Target, a helix-turn-helix domain protein from Negativicutes: MLGQRLREARQLKNLKQIDVAPLIGITSQALSNYERGDRDPDTDTLNKLAGIYNVTVDYLLGRDTPLIHSKEERNTKDLGRFLEQPEILFNGIPLTKEDIEKIKASLEIVFWDAKQKKKREKS

Starting design, a 93-residue minibinder: SRFEEVVREIRIALLRIIVALQEQGGPFDRVLTFIASGVLDQFSRHPRDLEFLRKLRRFARDMVDVFERRDARLARLYRALFEEATELVALSQ

Computed backbone of the complex, before any changes:
């Protein structure tokens, strides 16, 4: 079941095993073995694959009931809440107001389809 | 074609950023991973949209500025993304 979900997640992202495997320090054969269920990845490898495929480890393990709209809404609220913190550190160095503005501006790209839909509705 | 090669390189560059952020594992790294993943998804849907590509190029440059004095590896990865996005904008004009 894990192997099938790994394959499905990769294919949904339109990614090839030969492109994914080197990014996480494994061979294409190892990734193929994981997808067939011949071998299970360790926790570190599973976490890296979940990140690349933008899914949770729980989803890959078959534990997650997908409430996609709730998850996206929560992620957006969590992001906004996080960015409003009085001080945000990265590697021990505070982000400036300018840095925060650049990160907030990136949301224009993350939500491009929604932005373009609103643009068409106004015109 | 060169266009398709650069599209592939941009996708790989974004994936390298995602992996690097996951290796760090903090709560801000999860926010940055969400952003990078969303950018990758939107790029995959709009690889020929010149307005989008110009925004992608600016995004990459902005992230270089954010990480330049904080994380040399992330700055380098975002700079690679900026170079590829710059090339794709040029190919699309």
């Amino acid at each position: 079941m894990l192997g099938q979900r790994l394959r499905e997640a990769r294919q949904l992202k339109n990614l090839k095993q030969i492109d994914v495997a080197p990014l996480i320090g494994i061979t294409s054969q190892a990734l193929s073995n994981y997808e067939r269920g011949d071998r299970d990845p360790d926790t570190d490898t599973l976490n890296k694959l979940a990140g690349i495929y933008n899914v949770t480890v729980d989803y890959l393990l078959g534990r997650d009931t997908p409430l996609i709209h709730s998850k996206e809404e929560r992620n957006t609220k969590d992001l906004g809440r996080f960015l409003e913190q009085p001080e945000i550190l990265f590697n021990g160095i505070p982000l400036t107001k300018e840095d925060i503005e650049k990160i907030k501006a990136s949301l224009e790209i993350v939500f491009w389809d929604a932005k373009q839909k609103k643009k068409r509705e106004k015109s | 074609s060169r266009f398709e090669e650069v599209v592939r390189e941009i996708r790989i560059a974004l994936l390298r950023i995602i992996v690097a952020l996951q290796e760090q594992g903090g709560p801000f790294d999860r926010v940055l991973t969400f952003i990078a993943s969303g950018v990758l998804d939107q790029f995959s849907r709009h690889p020929r949209d010149l307005e989008f590509l110009r925004k992608l190029r600016r995004f990459a440059r902005d992230m270089v500025d954010v990480f330049e004095r904080r994380d040399a590896r992330l700055a380098r990865l975002y700079r690679a993304l900026f170079e590829e996005a710059t090339e794709l904008v040029a190919l699309s004009q």

The binder's first helix lies against target Lys13, Asp19, Leu23 and Ile52. Its second and third helices cover a hydrophobic surface including target Phe82, Phe90, Ile103, Val110 and Trp112, bordered by charged residues. Every structure and binding change here is a computed prediction, with nothing measured in a laboratory. Residues belong to the binder unless marked as the target's, and each variant is compared with the incumbent, the best design so far.

Problem: Suppose we mutate valine 19 to aspartate, glutamine 22 to lysine and aspartate 71 to asparagine. What happens to binding?

Solution: Predicted binding decreases. Positions 19 and 22 lose their packing against target Ile52 and Gly51, and position 71 loses its hydrogen bond to target Asn91. A charged aspartate probably suits the hydrophobic target Ile52 poorly.

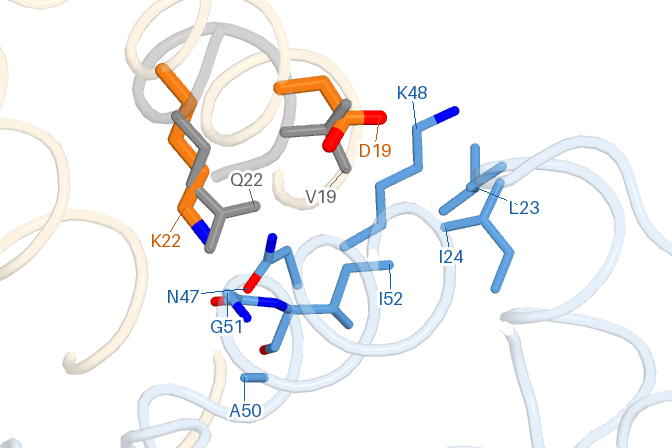
Valine 19 to aspartate and glutamine 22 to lysine near target Gly51 and Ile52, with old side chains gray, new ones orange and target residues blue. The close-ups each come from a single predicted structure, whose polar contacts are dashed; some don't hold up in repeat predictions, and the text doesn't count them.

Problem: Does mutating glutamine 42 to aspartate, phenylalanine 59 to tyrosine and arginine 70 to tyrosine strengthen binding?

Solution: No, modelled binding weakens. Asp42 puts a negative charge near target Asp113, while Tyr70 replaces the salt bridge to target Asp99 with a hydrogen bond. Both changes plausibly worsen the charge match.

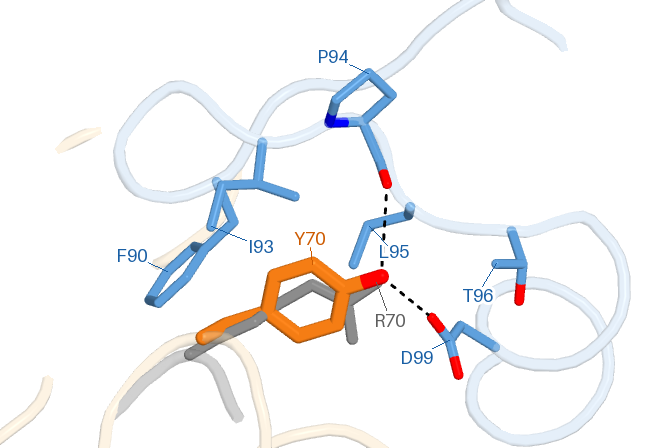
Arginine 70 to tyrosine, with target Phe90, Leu95 and Asp99.

Problem: True or false: isoleucine 18 to valine, phenylalanine 67 to tyrosine and aspartate 71 to glycine would cost some binding.

Solution: True, a loss is predicted. Val18 rests against target Ile52 and Tyr67 preserves contact with target Phe90, but Gly71, lacking a side chain, lets go of target Phe90 and Asn91. Several first-helix contacts also disappear.

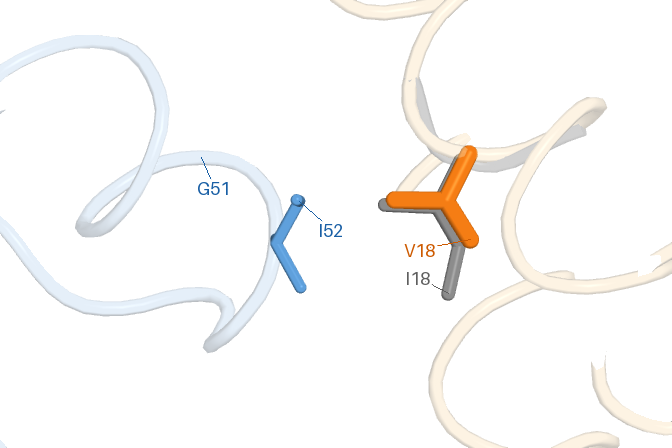
Isoleucine 18 to valine, beside target Gly51 and Ile52.

Problem: Are phenylalanine 28 to methionine, serine 37 to aspartate and aspartate 65 to glutamate expected to increase affinity?

Solution: No, little change is expected, and the incumbent stays. Met28 keeps most of the ring's hydrophobic contacts, and Glu65 still pairs with target Lys102. Asp37 gains a salt bridge to target Lys13 as Asp41 loses one, perhaps an even trade.

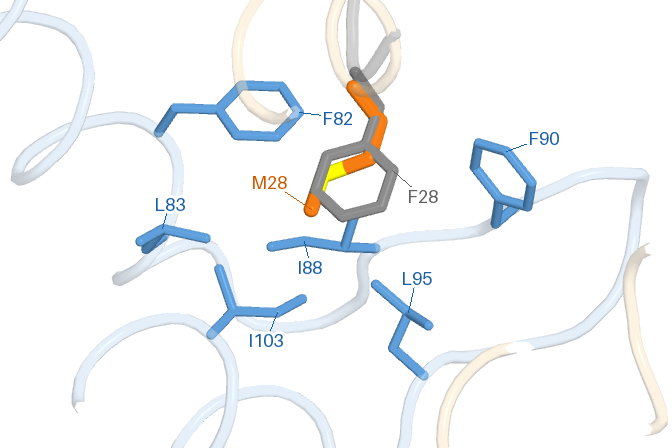
Phenylalanine 28 to methionine, among target Phe82, Phe90, Leu95 and Ile103.

Problem: Are serine 37 to phenylalanine, phenylalanine 52 to arginine and phenylalanine 59 to tyrosine likely to hurt the interaction?

Solution: No, they are predicted to help, and all three carry forward. Phe37 adds hydrophobic contact with target Ile52. Arg52 leaves target Ile109 but stays against target Trp112 and forms a salt bridge with target Asp113. Tyr59 keeps the same neighbors. Either new contact could contribute, though neither is isolated.

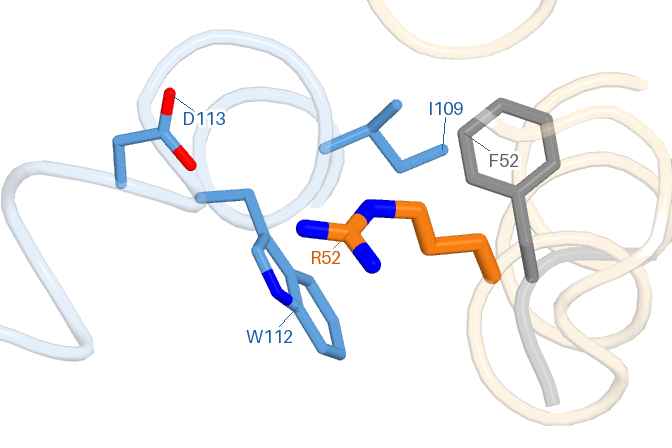
Phenylalanine 52 to arginine, with target Ile109, Trp112 and Asp113.

Problem: Does the variant with phenylalanine 28 to leucine, phenylalanine 37 to serine and arginine 52 to phenylalanine lose or gain affinity?

Solution: It loses predicted affinity. Leu28 no longer reaches target Ile103, though Leu32 takes up that contact. The two reversions surrender packing against target Ile52 and the bridge to target Asp113, which may matter more.

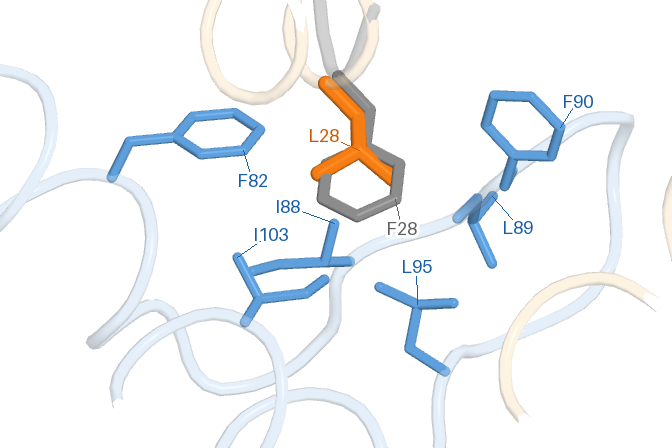
Phenylalanine 28 to leucine, among target Phe82, Phe90 and Ile103.

Problem: What happens if we mutate aspartate 29 to arginine, arginine 52 to valine and aspartate 71 to tyrosine?

Solution: Computed binding stays about level, and the incumbent remains. Arg29 finds no lasting partner, and Tyr71 still meets target Phe90. Val52 gives up the bridge to target Asp113, but Gln42 gains a hydrogen bond to that residue's backbone, possibly compensating.

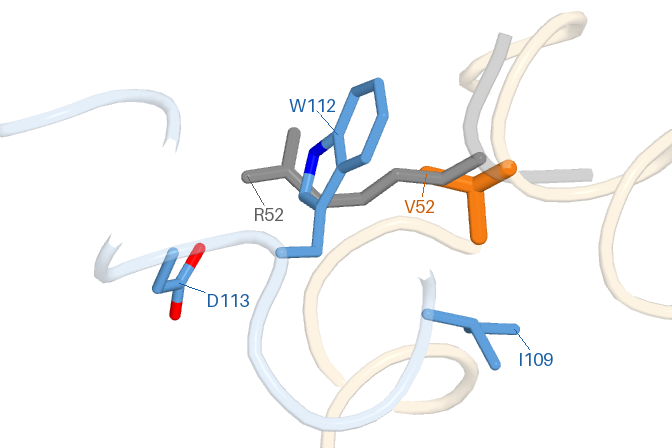
Arginine 52 to valine, beside target Trp112 and Asp113.

Problem: Do leucine 32 to phenylalanine, arginine 52 to proline and phenylalanine 67 to lysine strengthen the binder's hold?

Solution: No, predicted binding is far weaker. The complex cannot be modelled reliably, so contacts offer no explanation. Proline may disrupt the third helix, and lysine removes a ring that lies against target Phe90 in the incumbent.

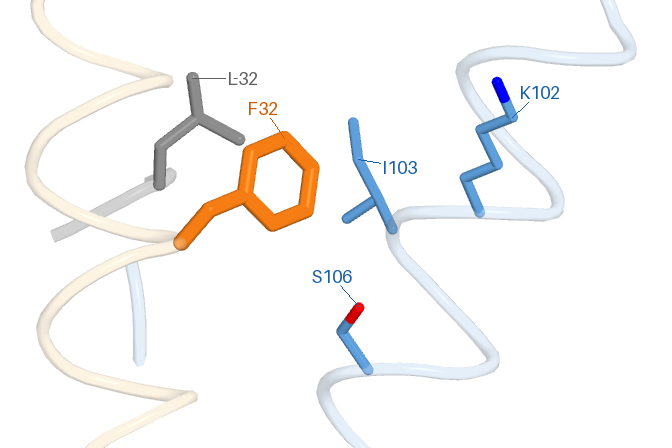
Leucine 32 to phenylalanine, with target Lys102, Ile103 and Ser106.

Problem: True or false: arginine 16 to lysine, phenylalanine 34 to leucine and aspartate 71 to asparagine would cost some binding.

Solution: True, modelled binding falls. Lys16 still meets target Leu23, but Leu34 loses target Val110 and Phe111, and Asn71 only grazes target Phe90. Leucine may be too small to span the patch that Phe34 covers.

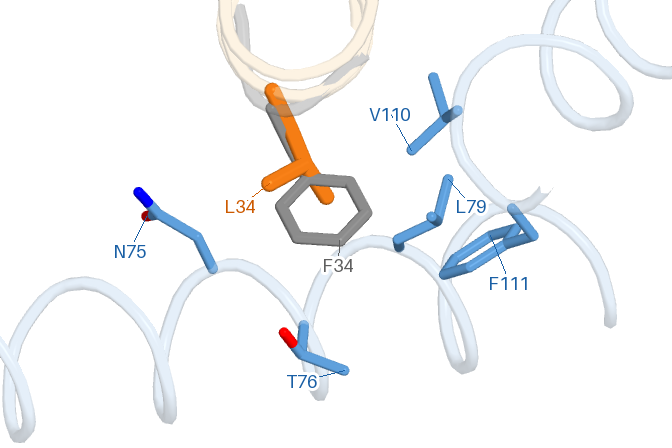
Phenylalanine 34 to leucine, near target Leu79, Val110 and Phe111.

Problem: Should arginine 16 to phenylalanine, aspartate 29 to phenylalanine and glutamine 42 to tryptophan increase affinity?

Solution: No, a large decrease is expected. Phe16 keeps target Leu23, Phe29 settles against target Phe90, and Trp42 exchanges target Val110 for target Trp112. Meanwhile Lys55, Met63 and Leu74 lose contacts, suggesting that the added bulk disturbs the fit elsewhere.

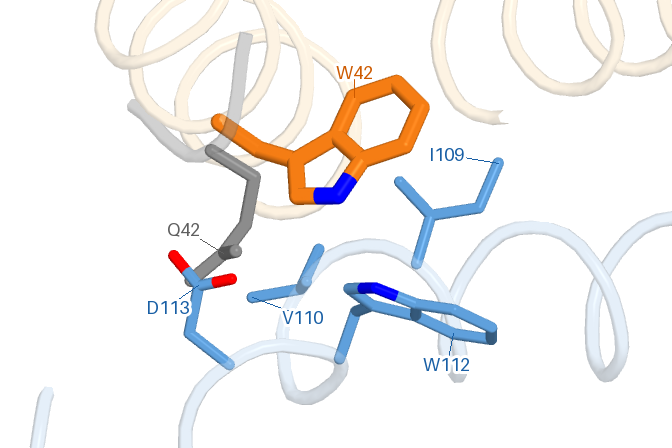
Glutamine 42 to tryptophan, with target Ile109, Val110 and Trp112.

Problem: Are glutamine 24 to arginine, glutamate 51 to arginine and lysine 55 to tyrosine likely to hurt the interaction?

Solution: No, it is predicted to stay much the same, so the incumbent stands. Position 51 touches target Trp112 with either charge. Tyr55 keeps its packing but forfeits the bridge to target Glu108, perhaps offset by Arg24 reaching target Phe90 and Asn91.

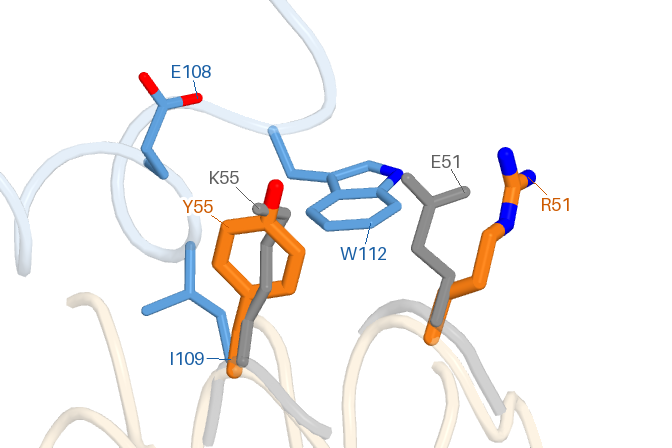
Lysine 55 to tyrosine and glutamate 51 to arginine, near target Glu108, Ile109 and Trp112.

Problem: Is affinity lost or gained with isoleucine 12 to glutamine, aspartate 62 to threonine and leucine 74 to methionine?

Solution: Predicted affinity drops sharply. The original residues touch target Asp19, Lys102 and Phe90, respectively. The variant has no dependable placement on the target, leaving the cause unresolved.

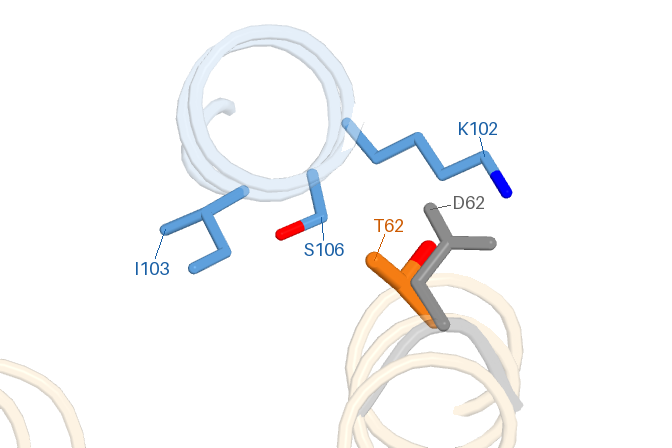
Aspartate 62 to threonine, with target Lys102, Ile103 and Ser106.

Problem: Suppose we mutate phenylalanine 28 to alanine, leucine 40 to phenylalanine and lysine 55 to arginine. How does binding respond?

Solution: Predicted binding increases, and this variant becomes the incumbent. The mutated residues' own contacts do not explain it: Ala28 gives up extensive packing, Phe40 only brushes target Lys13 and Leu15, and Arg55 loses the bridge to target Glu108. However, Asp29 and Leu32 now meet target Phe90, and Leu32 also reaches target Ile103. Removing the ring may let the second helix sit closer.

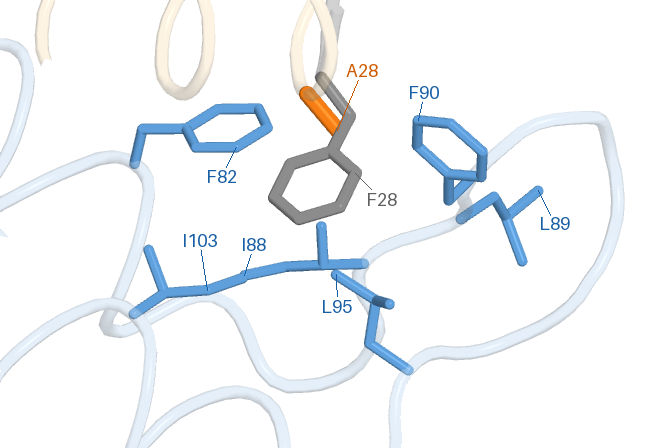
Phenylalanine 28 to alanine, among target Phe82, Ile88, Leu89 and Phe90.

Problem: Do glutamine 22 to glutamate, isoleucine 35 to leucine and glutamate 51 to isoleucine strengthen binding?

Solution: No, modelled binding is much weaker. Glu22 lacks glutamine's amide donor and loses the hydrogen bond to the backbone of target Gly51. Leu35 adds contact with target Val110 and position 51 stays uninvolved, so the size of the drop is largely unexplained.

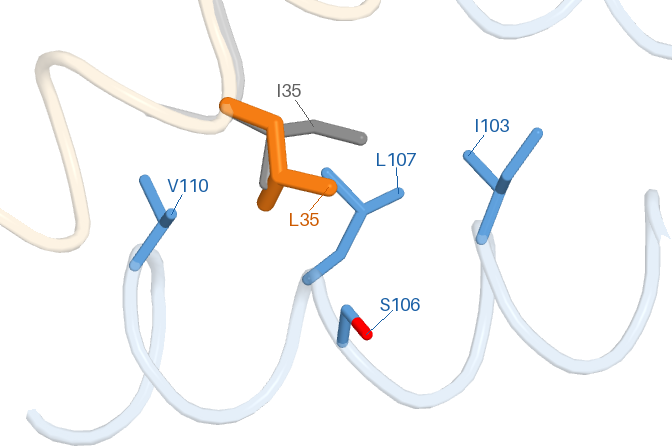
Isoleucine 35 to leucine, beside target Ser106, Leu107 and Val110.

Problem: True or false: arginine 16 to phenylalanine, proline 27 to arginine and phenylalanine 37 to tyrosine would cost some binding.

Solution: True, a large loss is predicted. Phe16 gains packing against target Leu23, but Arg27 loosens from target Phe82, and Tyr37 leaves target Ile52 and Asn54 for target Lys13. Arg11 and Gln22 each lose a hydrogen bond to the target's backbone, suggesting a shifted first helix.

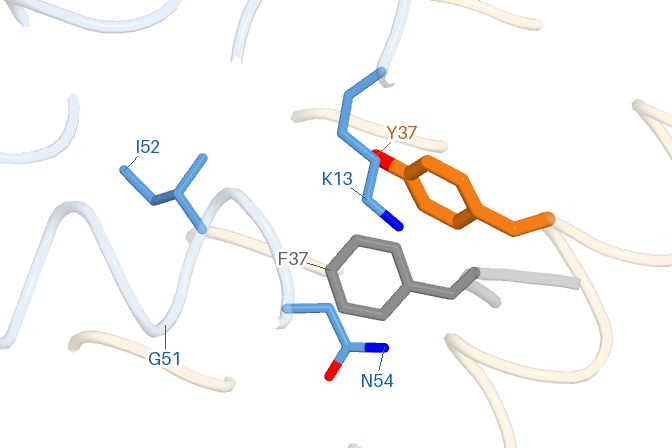
Phenylalanine 37 to tyrosine, with target Lys13, Ile52 and Asn54.

Problem: Are arginine 8 to alanine, arginine 52 to lysine and tyrosine 59 to phenylalanine expected to increase affinity?

Solution: No, a decrease is expected. Ala8 loses the salt bridge to target Asp19, and Lys52, though still positive, loses the one to target Asp113. Gains such as Phe59 touching target Ile109 and Arg55 pairing with target Glu108 apparently fall short.

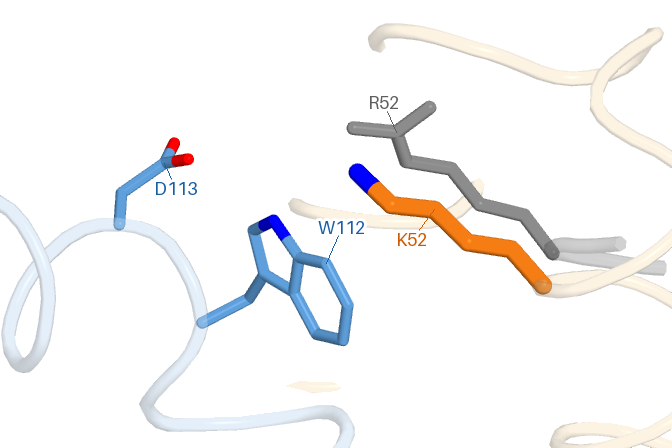
Arginine 52 to lysine, beside target Trp112 and Asp113.

Problem: Are arginine 11 to histidine, aspartate 65 to alanine and phenylalanine 67 to lysine likely to hurt the interaction?

Solution: Yes, severe harm is predicted, with no trustworthy bound arrangement. In the incumbent, Arg11 hydrogen-bonds to the backbone of target Lys13 and Asn14, Asp65 pairs with target Lys102, and Phe67 meets target Phe90. Losing any of these could contribute.

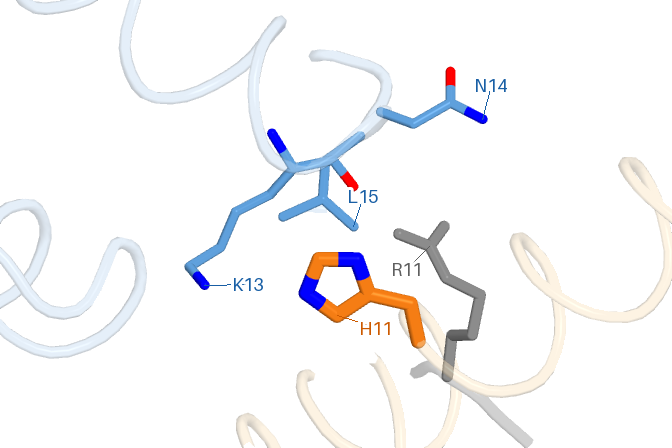
Arginine 11 to histidine, laid onto the earlier design's pose, near target Lys13, Asn14 and Leu15.

The best design overall is predicted to bind far better than the start. It carries serine 37 to phenylalanine, phenylalanine 52 to arginine and phenylalanine 59 to tyrosine, plus phenylalanine 28 to alanine, leucine 40 to phenylalanine and lysine 55 to arginine.

Final design: SRFEEVVREIRIALLRIIVALQEQGGPADRVLTFIAFGVFDQFSRHPRDLERLRRLRRYARDMVDVFERRDARLARLYRALFEEATELVALSQ

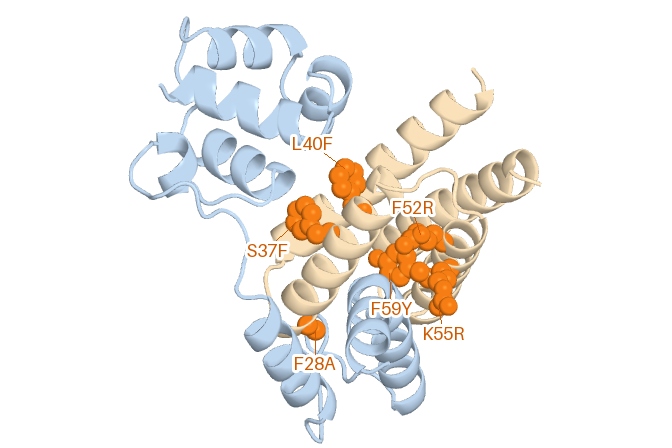
The final complex, with the target pale blue, the binder pale orange and side chains that differ from the start as orange spheres.

Because the mutations come in groups, lessons about single positions are inferences. The predictions favor a hydrophobic second helix: Val31, Leu32, Phe34 and Ile35 against the target's nonpolar surface, and Phe37 against target Ile52. Position 28 can be small, while Phe67 and Leu74 help cover target Phe90.

Around this core, they favor matched charges: Arg8, Arg52 and Arg70 facing target Asp19, Asp113 and Asp99, respectively, and an acid at 65 facing target Lys102. Arg52 appears replaceable by valine in one combination. Arg11 and Gln22 supply hydrogen-bond donors for the target's backbone.

The predictions disfavor combinations that put acids at 19, 22 or 42, proline at 52, lysine at 67, leucine at 34, or several new aromatic rings at the interface's edges.